The surface this binder covers is a mix of greasy and acidic. It belongs to the YdhG-like domain-containing protein from Enterovibrio, and it combines exposed hydrophobic side chains from loops and helices with several glutamates. No laboratory measurement stands behind what follows: the structures and the effects on binding are all computed, and whether any of these designs really binds is unknown.

Target sequence: MRTDVEEKLNSFPTQVRNALFSITSEIEKVAEKIGKNVDTSLKWGQPSFVVKGGTAVRLDWDAANPDYVIILFHCQTQLIETFREVMPEAFIYKGKRAIWLPINQPVPNEYLNTCIEVAFTYKSRKGLFLLGL

Starting binder sequence: NSGRRHRERFTLEEEGERFRVEILYDERRGRYHIFARSLDTGESESYSTPRRFFRHGDRREFRRRMERLIRKLIRWLIKKGLERLRAAQ

This is the structural model for those sequences.
Amino acid sequence: MRTDVEEKLNSFPTQVRNALFSITSEIEKVAEKIGKNVDTSLKWGQPSFVVKGGTAVRLDWDAANPDYVIILFHCQTQLIETFREVMPEAFIYKGKRAIWLPINQPVPNEYLNTCIEVAFTYKSRKGLFLLGL
Amino acid sequence: NSGRRHRERFTLEEEGERFRVEILYDERRGRYHIFARSLDTGESESYSTPRRFFRHGDRREFRRRMERLIRKLIRWLIKKGLERLRAAQ
């Protein structure tokens, strides 16, 4: 992981940091499963994770909504619209970009790993009905 | 969950175009398969989705979500057919 990204993740309150690092662990597991290396960066101060052939997965937290961590996807990918359509019960979806995850609840890793895999294989999926999901 | 398979077939109309729809409920493999074909253009699409993405305790809600999904696939077919006509001109 790039040093500035790791420093940003460590800058969050401890419970938030732990939740975000748990998500980064799932990101690395999915990337390994599909045989790809994760490129990390900061985008507008947000940790951003991407692989060749995919679209970025970004992480955030806002003190105005302290009980949630946020996973962000680019709105033009229609990832959030697709996830809301196909797995409406899996997550809290906000707008066209965001999944909101409660910090104090177990993460539904099966659904999360599906979302990450779709993002990391996005370019092969973008012409398919509901991104092949 | 023993390997039971159930199939539905019907015709519906959307935007003045007729479609043949088939749904395979493959409980053993945990997937629902939907196939749609335009009876007017011959365009078709198949789609498969995990059974676990559906809530099964409310039959009315399940039917409503399945119907919404089918209509979305059909509108995708209409769009695909229109794009094909434009590319051919």

On the target, the greasy part includes V86, M87, Y111, F129, L130 and L133, while E85, E89 and E110 supply negative charge. The starting minibinder meets them with a strand, a loop and a long helix. Y47 on the strand touches F129, L130 and L133. R52, F53 and R55 reach out from the loop. On the helix, R65, R68, L69, K72, L73 and W76 line up along the target.

Could I trouble you to assess whether R to L at position 52 turns this binder into a better or a worse one? A worse one, by prediction, so the starting design stays the template. In the loop, R52 forms a salt bridge with the target's E110, and its backbone hydrogen-bonds to Y111. L52 only touches Y111, and neighboring F53 loses M87, Y111 and L133. The likely cost is the charge pair, which an uncharged leucine cannot make.

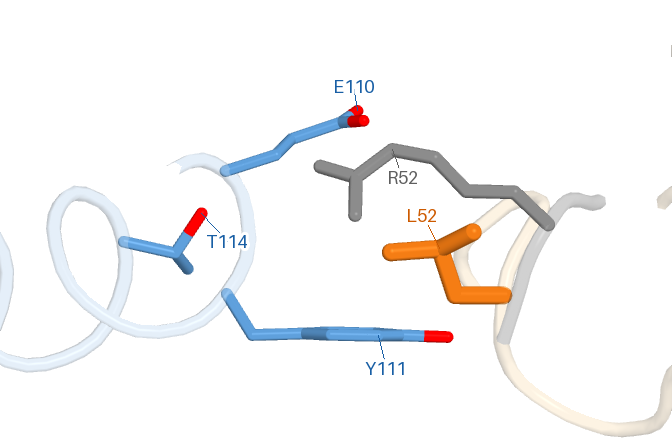
R to L at position 52, near target residues E110, Y111 and T114, with the old side chain in gray, the new one in orange and the target in blue. The close-ups each come from a single predicted structure, whose polar contacts are dashed; some don't hold up in repeat predictions, and the text doesn't count them.

Is L to R at position 69 deleterious to binding of the target? No; it is predicted to be advantageous, and R69 joins the template. This helix residue touches only F129 as leucine. As arginine it lies against V86, F129 and L130, probably because its longer chain reaches more of the greasy patch. Nearby, the binder's R65 now pairs with E89, a role R55 gives up.

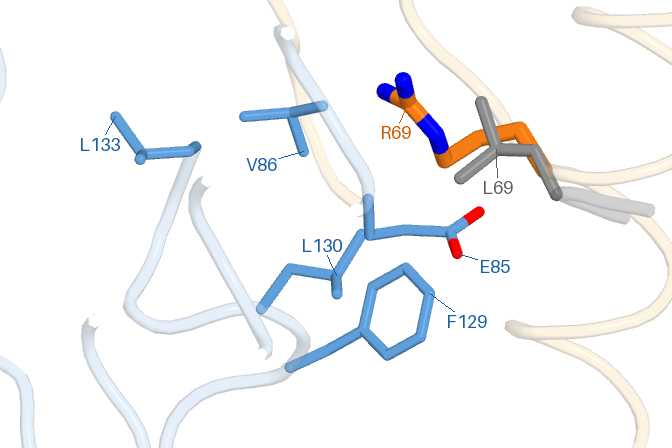
L to R at position 69, shown with target residues E85, V86, F129, L130 and L133.

Would Y to E at position 47 together with F to Y at position 53 make the binder better? Probably not; it looks far worse in the model, and the template is unchanged. Before, strand residue Y47 touches F129 and L133, and loop residue F53 touches V86, M87, Y111 and L133. Afterward the prediction no longer places the binder reliably, so there are no new contacts to read. The pair also leaves open which mutation does the harm.

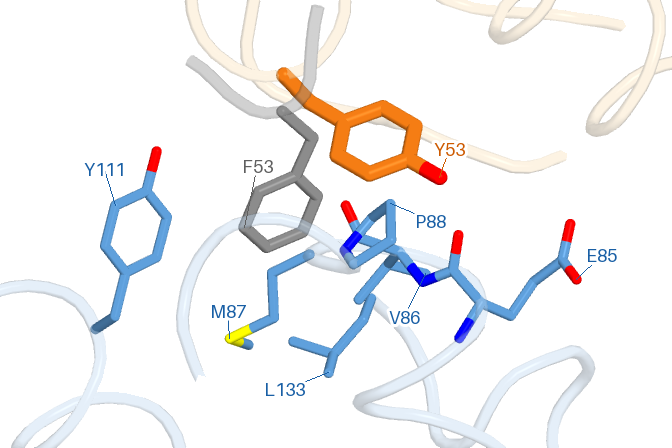
F to Y at position 53, laid onto the earlier design's pose beside target residues E85, V86, M87, P88, Y111 and L133.

Which better describes the variant with Y to H at position 47 and K to I at position 72: a stronger binder than the template, or a weaker one? Neither; the two are predicted to bind about equally, and the template stays. H47 keeps F129 but trades L133 for L130. On the helix, K72 touches E85, F129 and L130, and I72 keeps the first two. Both replacements still offer some surface to F129, which may be why little changes.

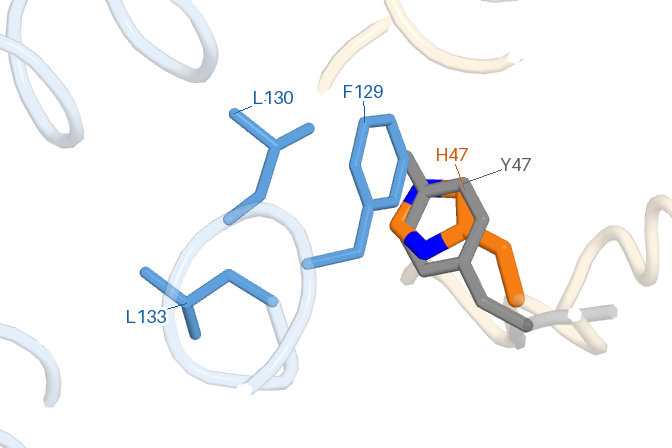
Y to H at position 47, with target residues F129, L130 and L133.

Could I trouble you to assess a set of four: E to V at position 45, S to L at 46, R to L at 52 and K to L at 72? A better binder, according to the prediction, and all four mutations enter the template. Positions 45 and 46, on the strand, have no steady contact with the target before or after. L52 gives up the salt bridge with E110 but touches both E110 and Y111, and its backbone hydrogen-bonds to Y111. L72 keeps E85 and F129. R to L at position 52 looked worse alone on the starting design, so its role here is uncertain, and the gain belongs to the set.

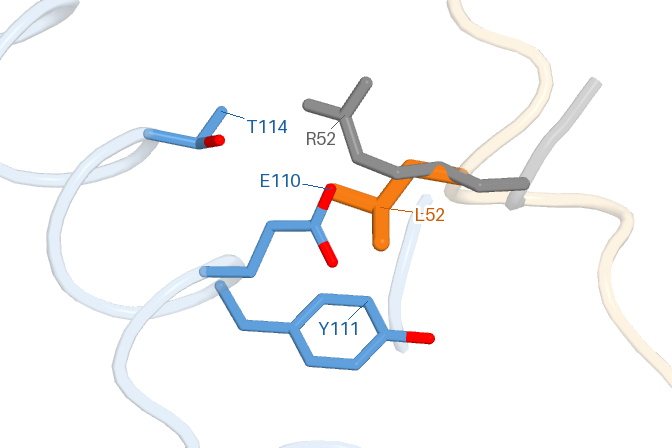
R to L at position 52 in the four-mutation variant, facing target residues E110, Y111 and T114.

Is the combination of R to E at position 31, Y to R at 47, L to Q at 52 and R to K at 65 deleterious to binding of the target? Yes, strongly so by prediction, and the template holds. Strand residue R31 grazes G132, and E31 does not. Y47 touches F129 and L133 and hydrogen-bonds to the backbone of L133; R47 keeps only F129. Q52 retains its predecessor's contacts, and K65 keeps the salt bridge with E89. The clearest loss is at position 47, though the step cannot isolate it.

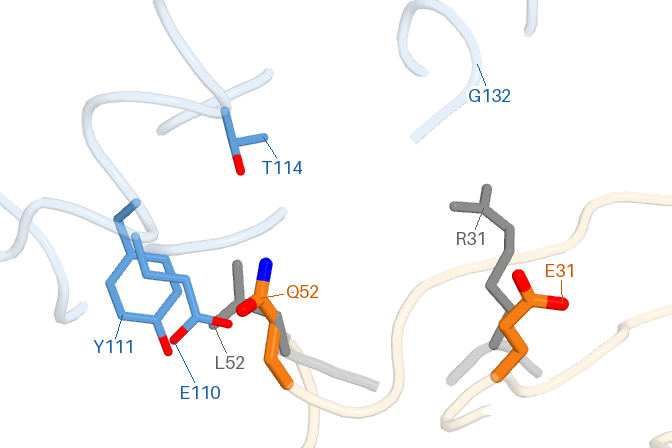
L to Q at position 52 and R to E at position 31, near target residues E110, Y111, T114 and G132.

Would F to V at position 53 with G to L at position 57 make the binder better? Probably, yes; the model favors it, and both mutations are carried forward. V53 still touches V86 and M87 but lets go of L133, which the binder's P50 now meets. L57, also in the loop, just grazes E89, where glycine had no steady contact. R69 loses L130. The contacts don't explain the gain, and the two mutations can't be separated.

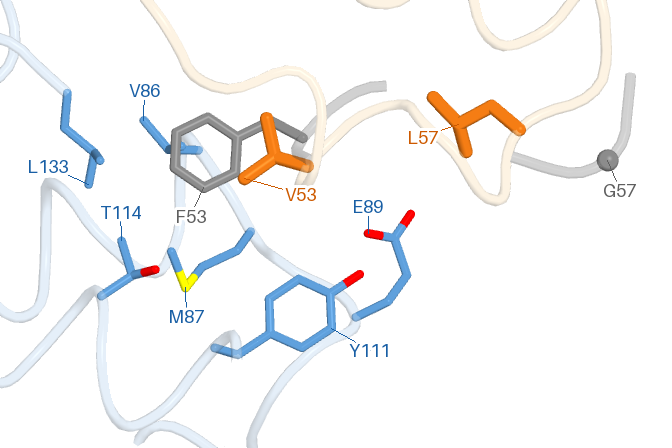
F to V at position 53 and G to L at position 57, with target residues V86, M87, E89, Y111, T114 and L133.

Which better describes the variant with R to H at positions 55 and 68: a stronger binder than the template, or a weaker one? Neither; binding is predicted to be about the same, so the template stays. R55 in the loop forms a salt bridge with E110, whereas H55 only grazes Y111. R68 on the helix pairs with E85, and H68 replaces that salt bridge with a hydrogen bond. Keeping a polar link to E85 may soften the loss.

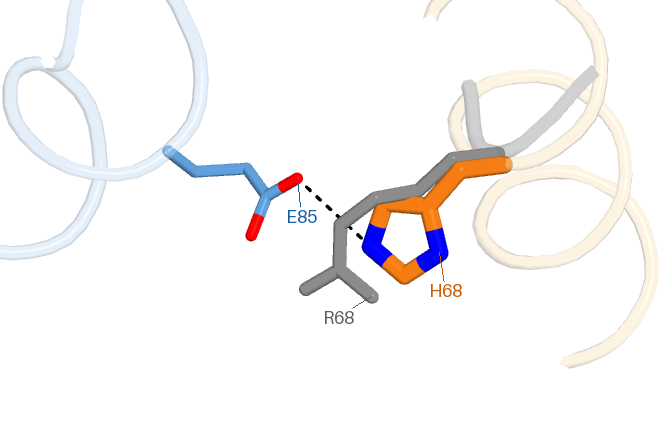
R to H at position 68, facing target residue E85.

Could I trouble you to assess whether L to V at position 73 turns this binder into a better or a worse one? A worse one, the prediction says, and the template keeps its leucine. Both side chains touch F129 from the helix, but with valine in place R69 loses its own contact with F129. Valine is smaller, so it probably covers less of that aromatic ring.

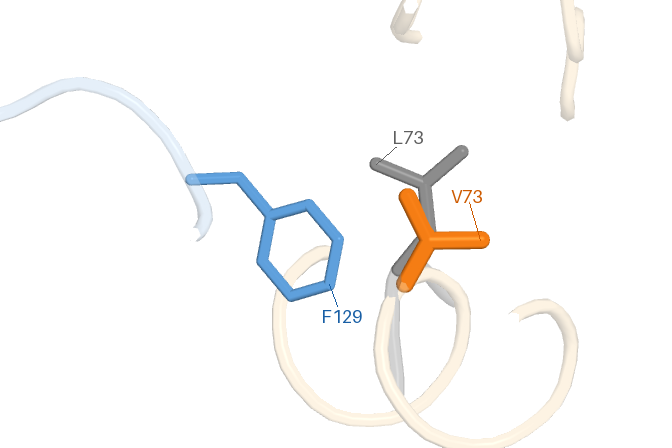
L to V at position 73, next to target residue F129.

Is the set of Y to L at position 47, L to R at 52, V to F at 53 and R to H at 68 deleterious to binding of the target? Yes, and by a wide margin in the model; the template is unchanged. R52 adds a salt bridge with E110 and a hydrogen bond to T114, and F53 adds L133. Against that, L47 loses L133 and the hydrogen bond to its backbone, P50 also loses L133, and H68 has a hydrogen bond to E85 instead of a salt bridge. The added contacts evidently don't compensate, but no single mutation can be blamed.

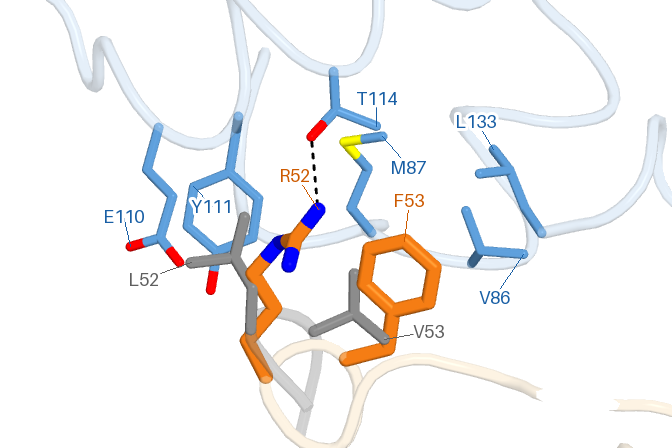
L to R at position 52 and V to F at position 53, near target residues V86, M87, E110, Y111, T114 and L133.

Would Y to E at position 47, alone this time, make the binder better? Probably not; it looks worse, and the template keeps tyrosine. E47 still touches F129 but loses L133 and the hydrogen bond to its backbone, while R69 swaps V86 for L130. A negative charge is probably a poor match for this greasy part of the target.

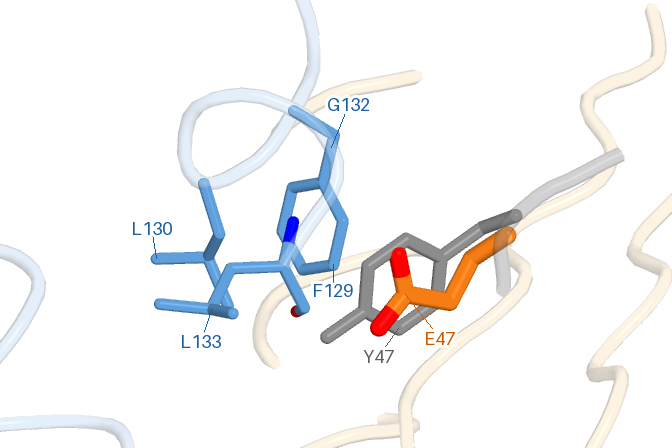
Y to E at position 47, with target residues F129, L130, G132 and L133.

Which better describes the variant with R to N at position 65 and L to I at position 72: a stronger binder than the template, or a weaker one? A much weaker one, by prediction, so neither is kept. On the helix, R65 touches P88 and forms a salt bridge with E89; N65 has no steady contact. I72 keeps F129 but loses E85, and R69 loses F129. Uncharged asparagine cannot replace the salt bridge, a plausible part of the cost, though the two mutations came together.

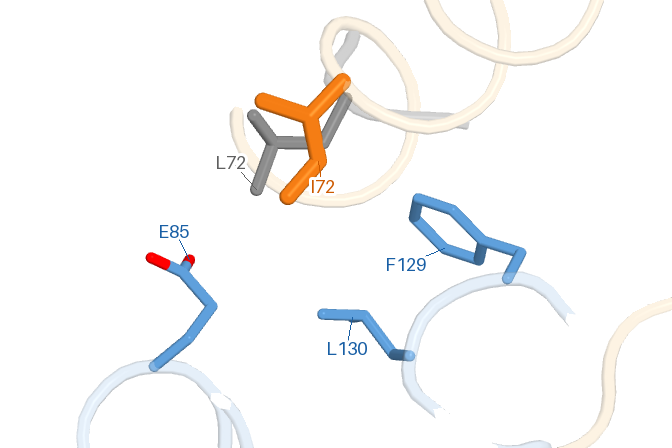
L to I at position 72, beside target residues E85, F129 and L130.

Could I trouble you to assess P to K at position 50, L to K at 57, R to K at 65 and L to M at 72, taken together? A worse binder, in the model's view, and the template stands. K50 trades L133 for a glancing touch on T114, and K57 loses its light contact with E89. K65 keeps the salt bridge with E89 but not P88, while M72 holds E85 and F129. Elsewhere R55 loses its salt bridge with E110, and the binder's E61 comes close to E89, where like charges should repel. The blame can't be divided.

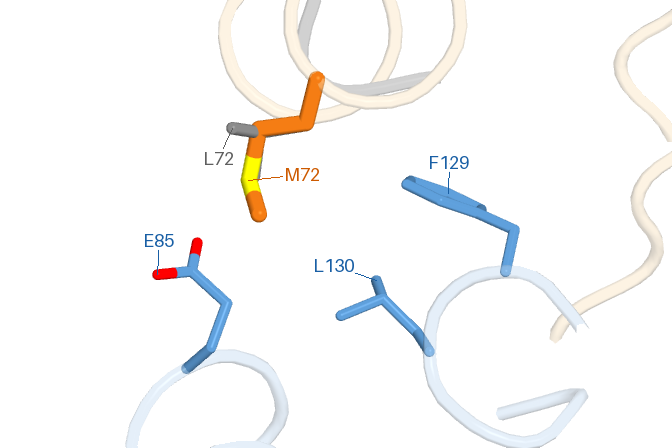
L to M at position 72, shown with target residues E85, F129 and L130.

Is L to Q at position 52 deleterious to binding of the target? Yes, it is predicted to be, so leucine stays in the template. Q52 still touches E110 and Y111, but its backbone hydrogen bond to Y111 is gone. R65 gains a hydrogen bond to the backbone of V86, without rescuing the result. Glutamine's polar end is probably less at home against Y111 than a greasy side chain.

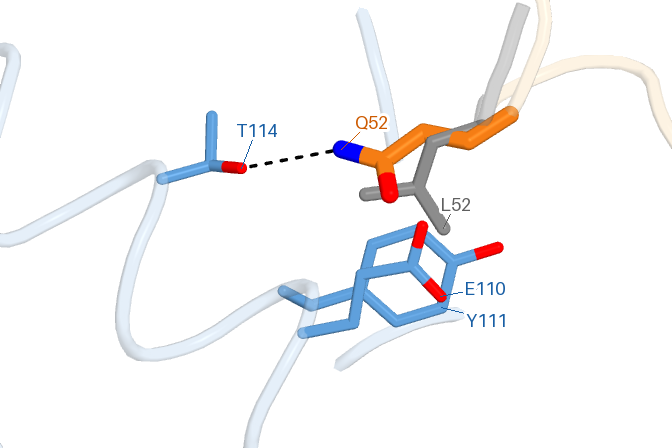
L to Q at position 52, near target residues E110, Y111 and T114.

Would L to M at both positions 52 and 73 make the binder better? Probably not; it looks unchanged, and the template remains as it was. M52 keeps its predecessor's contacts and adds T114. M73 still touches F129, Y47 gains L130, and R69 loses F129. Methionine is also greasy and similar in size to leucine, which may explain the even result.

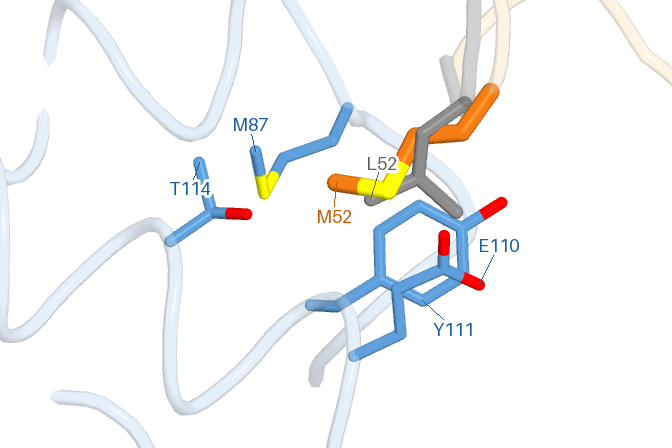
L to M at position 52, with target residues M87, E110, Y111 and T114.

Which better describes the variant with Y to F at position 47: a stronger binder than the template, or a weaker one? A weaker one, as modelled, and tyrosine stays. F47 keeps F129 and L133 and even adds G132, while R69 gains L130 and a hydrogen bond to the backbone of L133. What goes is tyrosine's own hydrogen bond to that backbone, along with V53's contact with M87. Phenylalanine lacks the hydroxyl, and that is the likeliest cost.

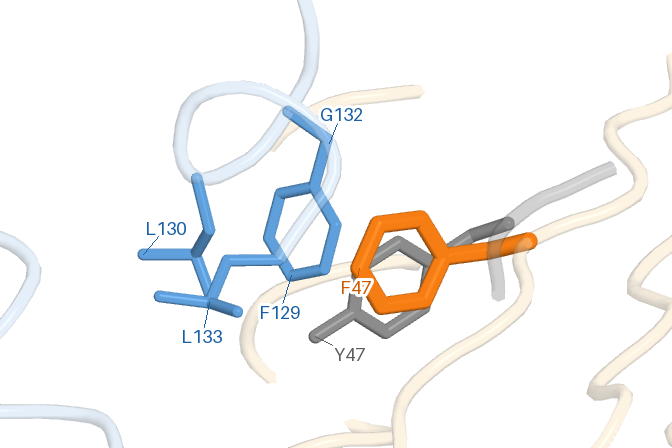
Y to F at position 47, facing target residues F129, L130, G132 and L133.

Could I trouble you to assess L to R at position 52, H to F at 56, L to W at 73 and K to T at 80 as a set? A worse binder, by prediction, and the template is kept. R52 leaves E110 and Y111 for T114 and a salt bridge with E117, but also sits near the target's K33, where like charges may repel. F56 touches Y111, W73 still meets F129, and T80 loses a faint contact with G127. The set doesn't show which mutation matters most.

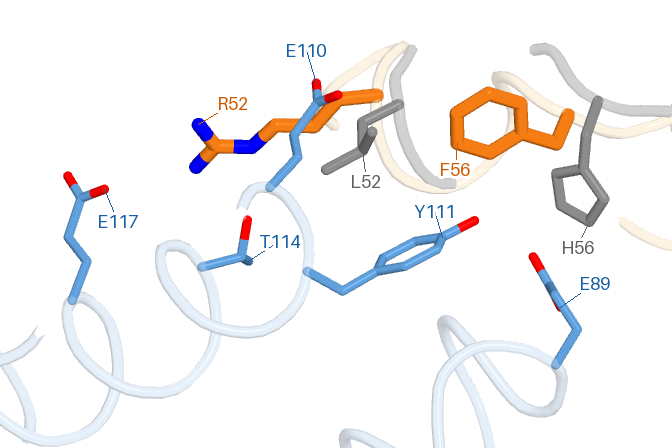
L to R at position 52 and H to F at position 56, near target residues E89, E110, Y111, T114 and E117.

The last template is therefore the overall best, predicted to bind far better than the starting design. It carries E45V, S46L, R52L, F53V, G57L, L69R and K72L.

Final binder sequence: NSGRRHRERFTLEEEGERFRVEILYDERRGRYHIFARSLDTGESVLYSTPRLVFRHLDRREFRRRMERRIRLLIRWLIKKGLERLRAAQ

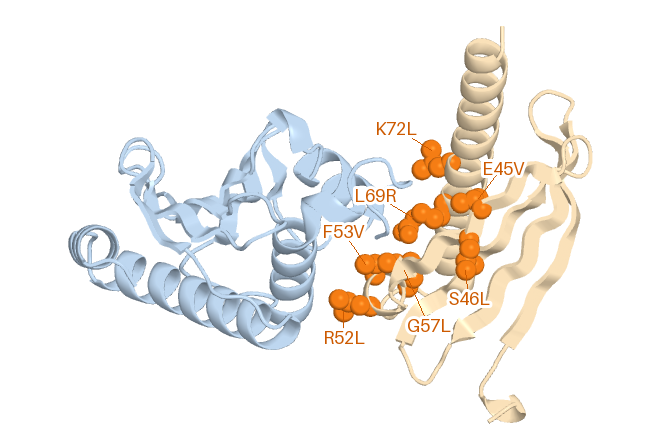
The whole final complex, with the target in pale blue, the binder in pale orange and the side chains that differ from the start as orange spheres.

What does this target want from a binder? The predictions favor a tyrosine at position 47, where an aromatic ring meets F129 and L133 and a hydroxyl allows a hydrogen bond. Glutamate and phenylalanine each look worse there alone; histidine came out even, but in a pair and on an earlier template. At position 52, the later template favors a greasy side chain against Y111: glutamine alone looks worse, and methionine held level in a pair. At position 73, leucine suits F129 better than the smaller valine.

Arginine at position 69 is the clearest single gain, touching V86 and F129 in the final model. Position 72 accepts greasy side chains against E85 and F129, though it was never tested alone. Valine at 53 and leucine at 57 arrived together, so their separate value is open.

Positive charge also has its place: R55, R65 and R68 face E110, E89 and E85. Losing the charge at 65 accompanied a large predicted drop, although in a pair, while histidines at 55 and 68 together changed little. The things to avoid are a negative charge at 47, a polar glutamine at 52 and a shortened side chain at 73. More contacts alone are no guarantee of a better prediction.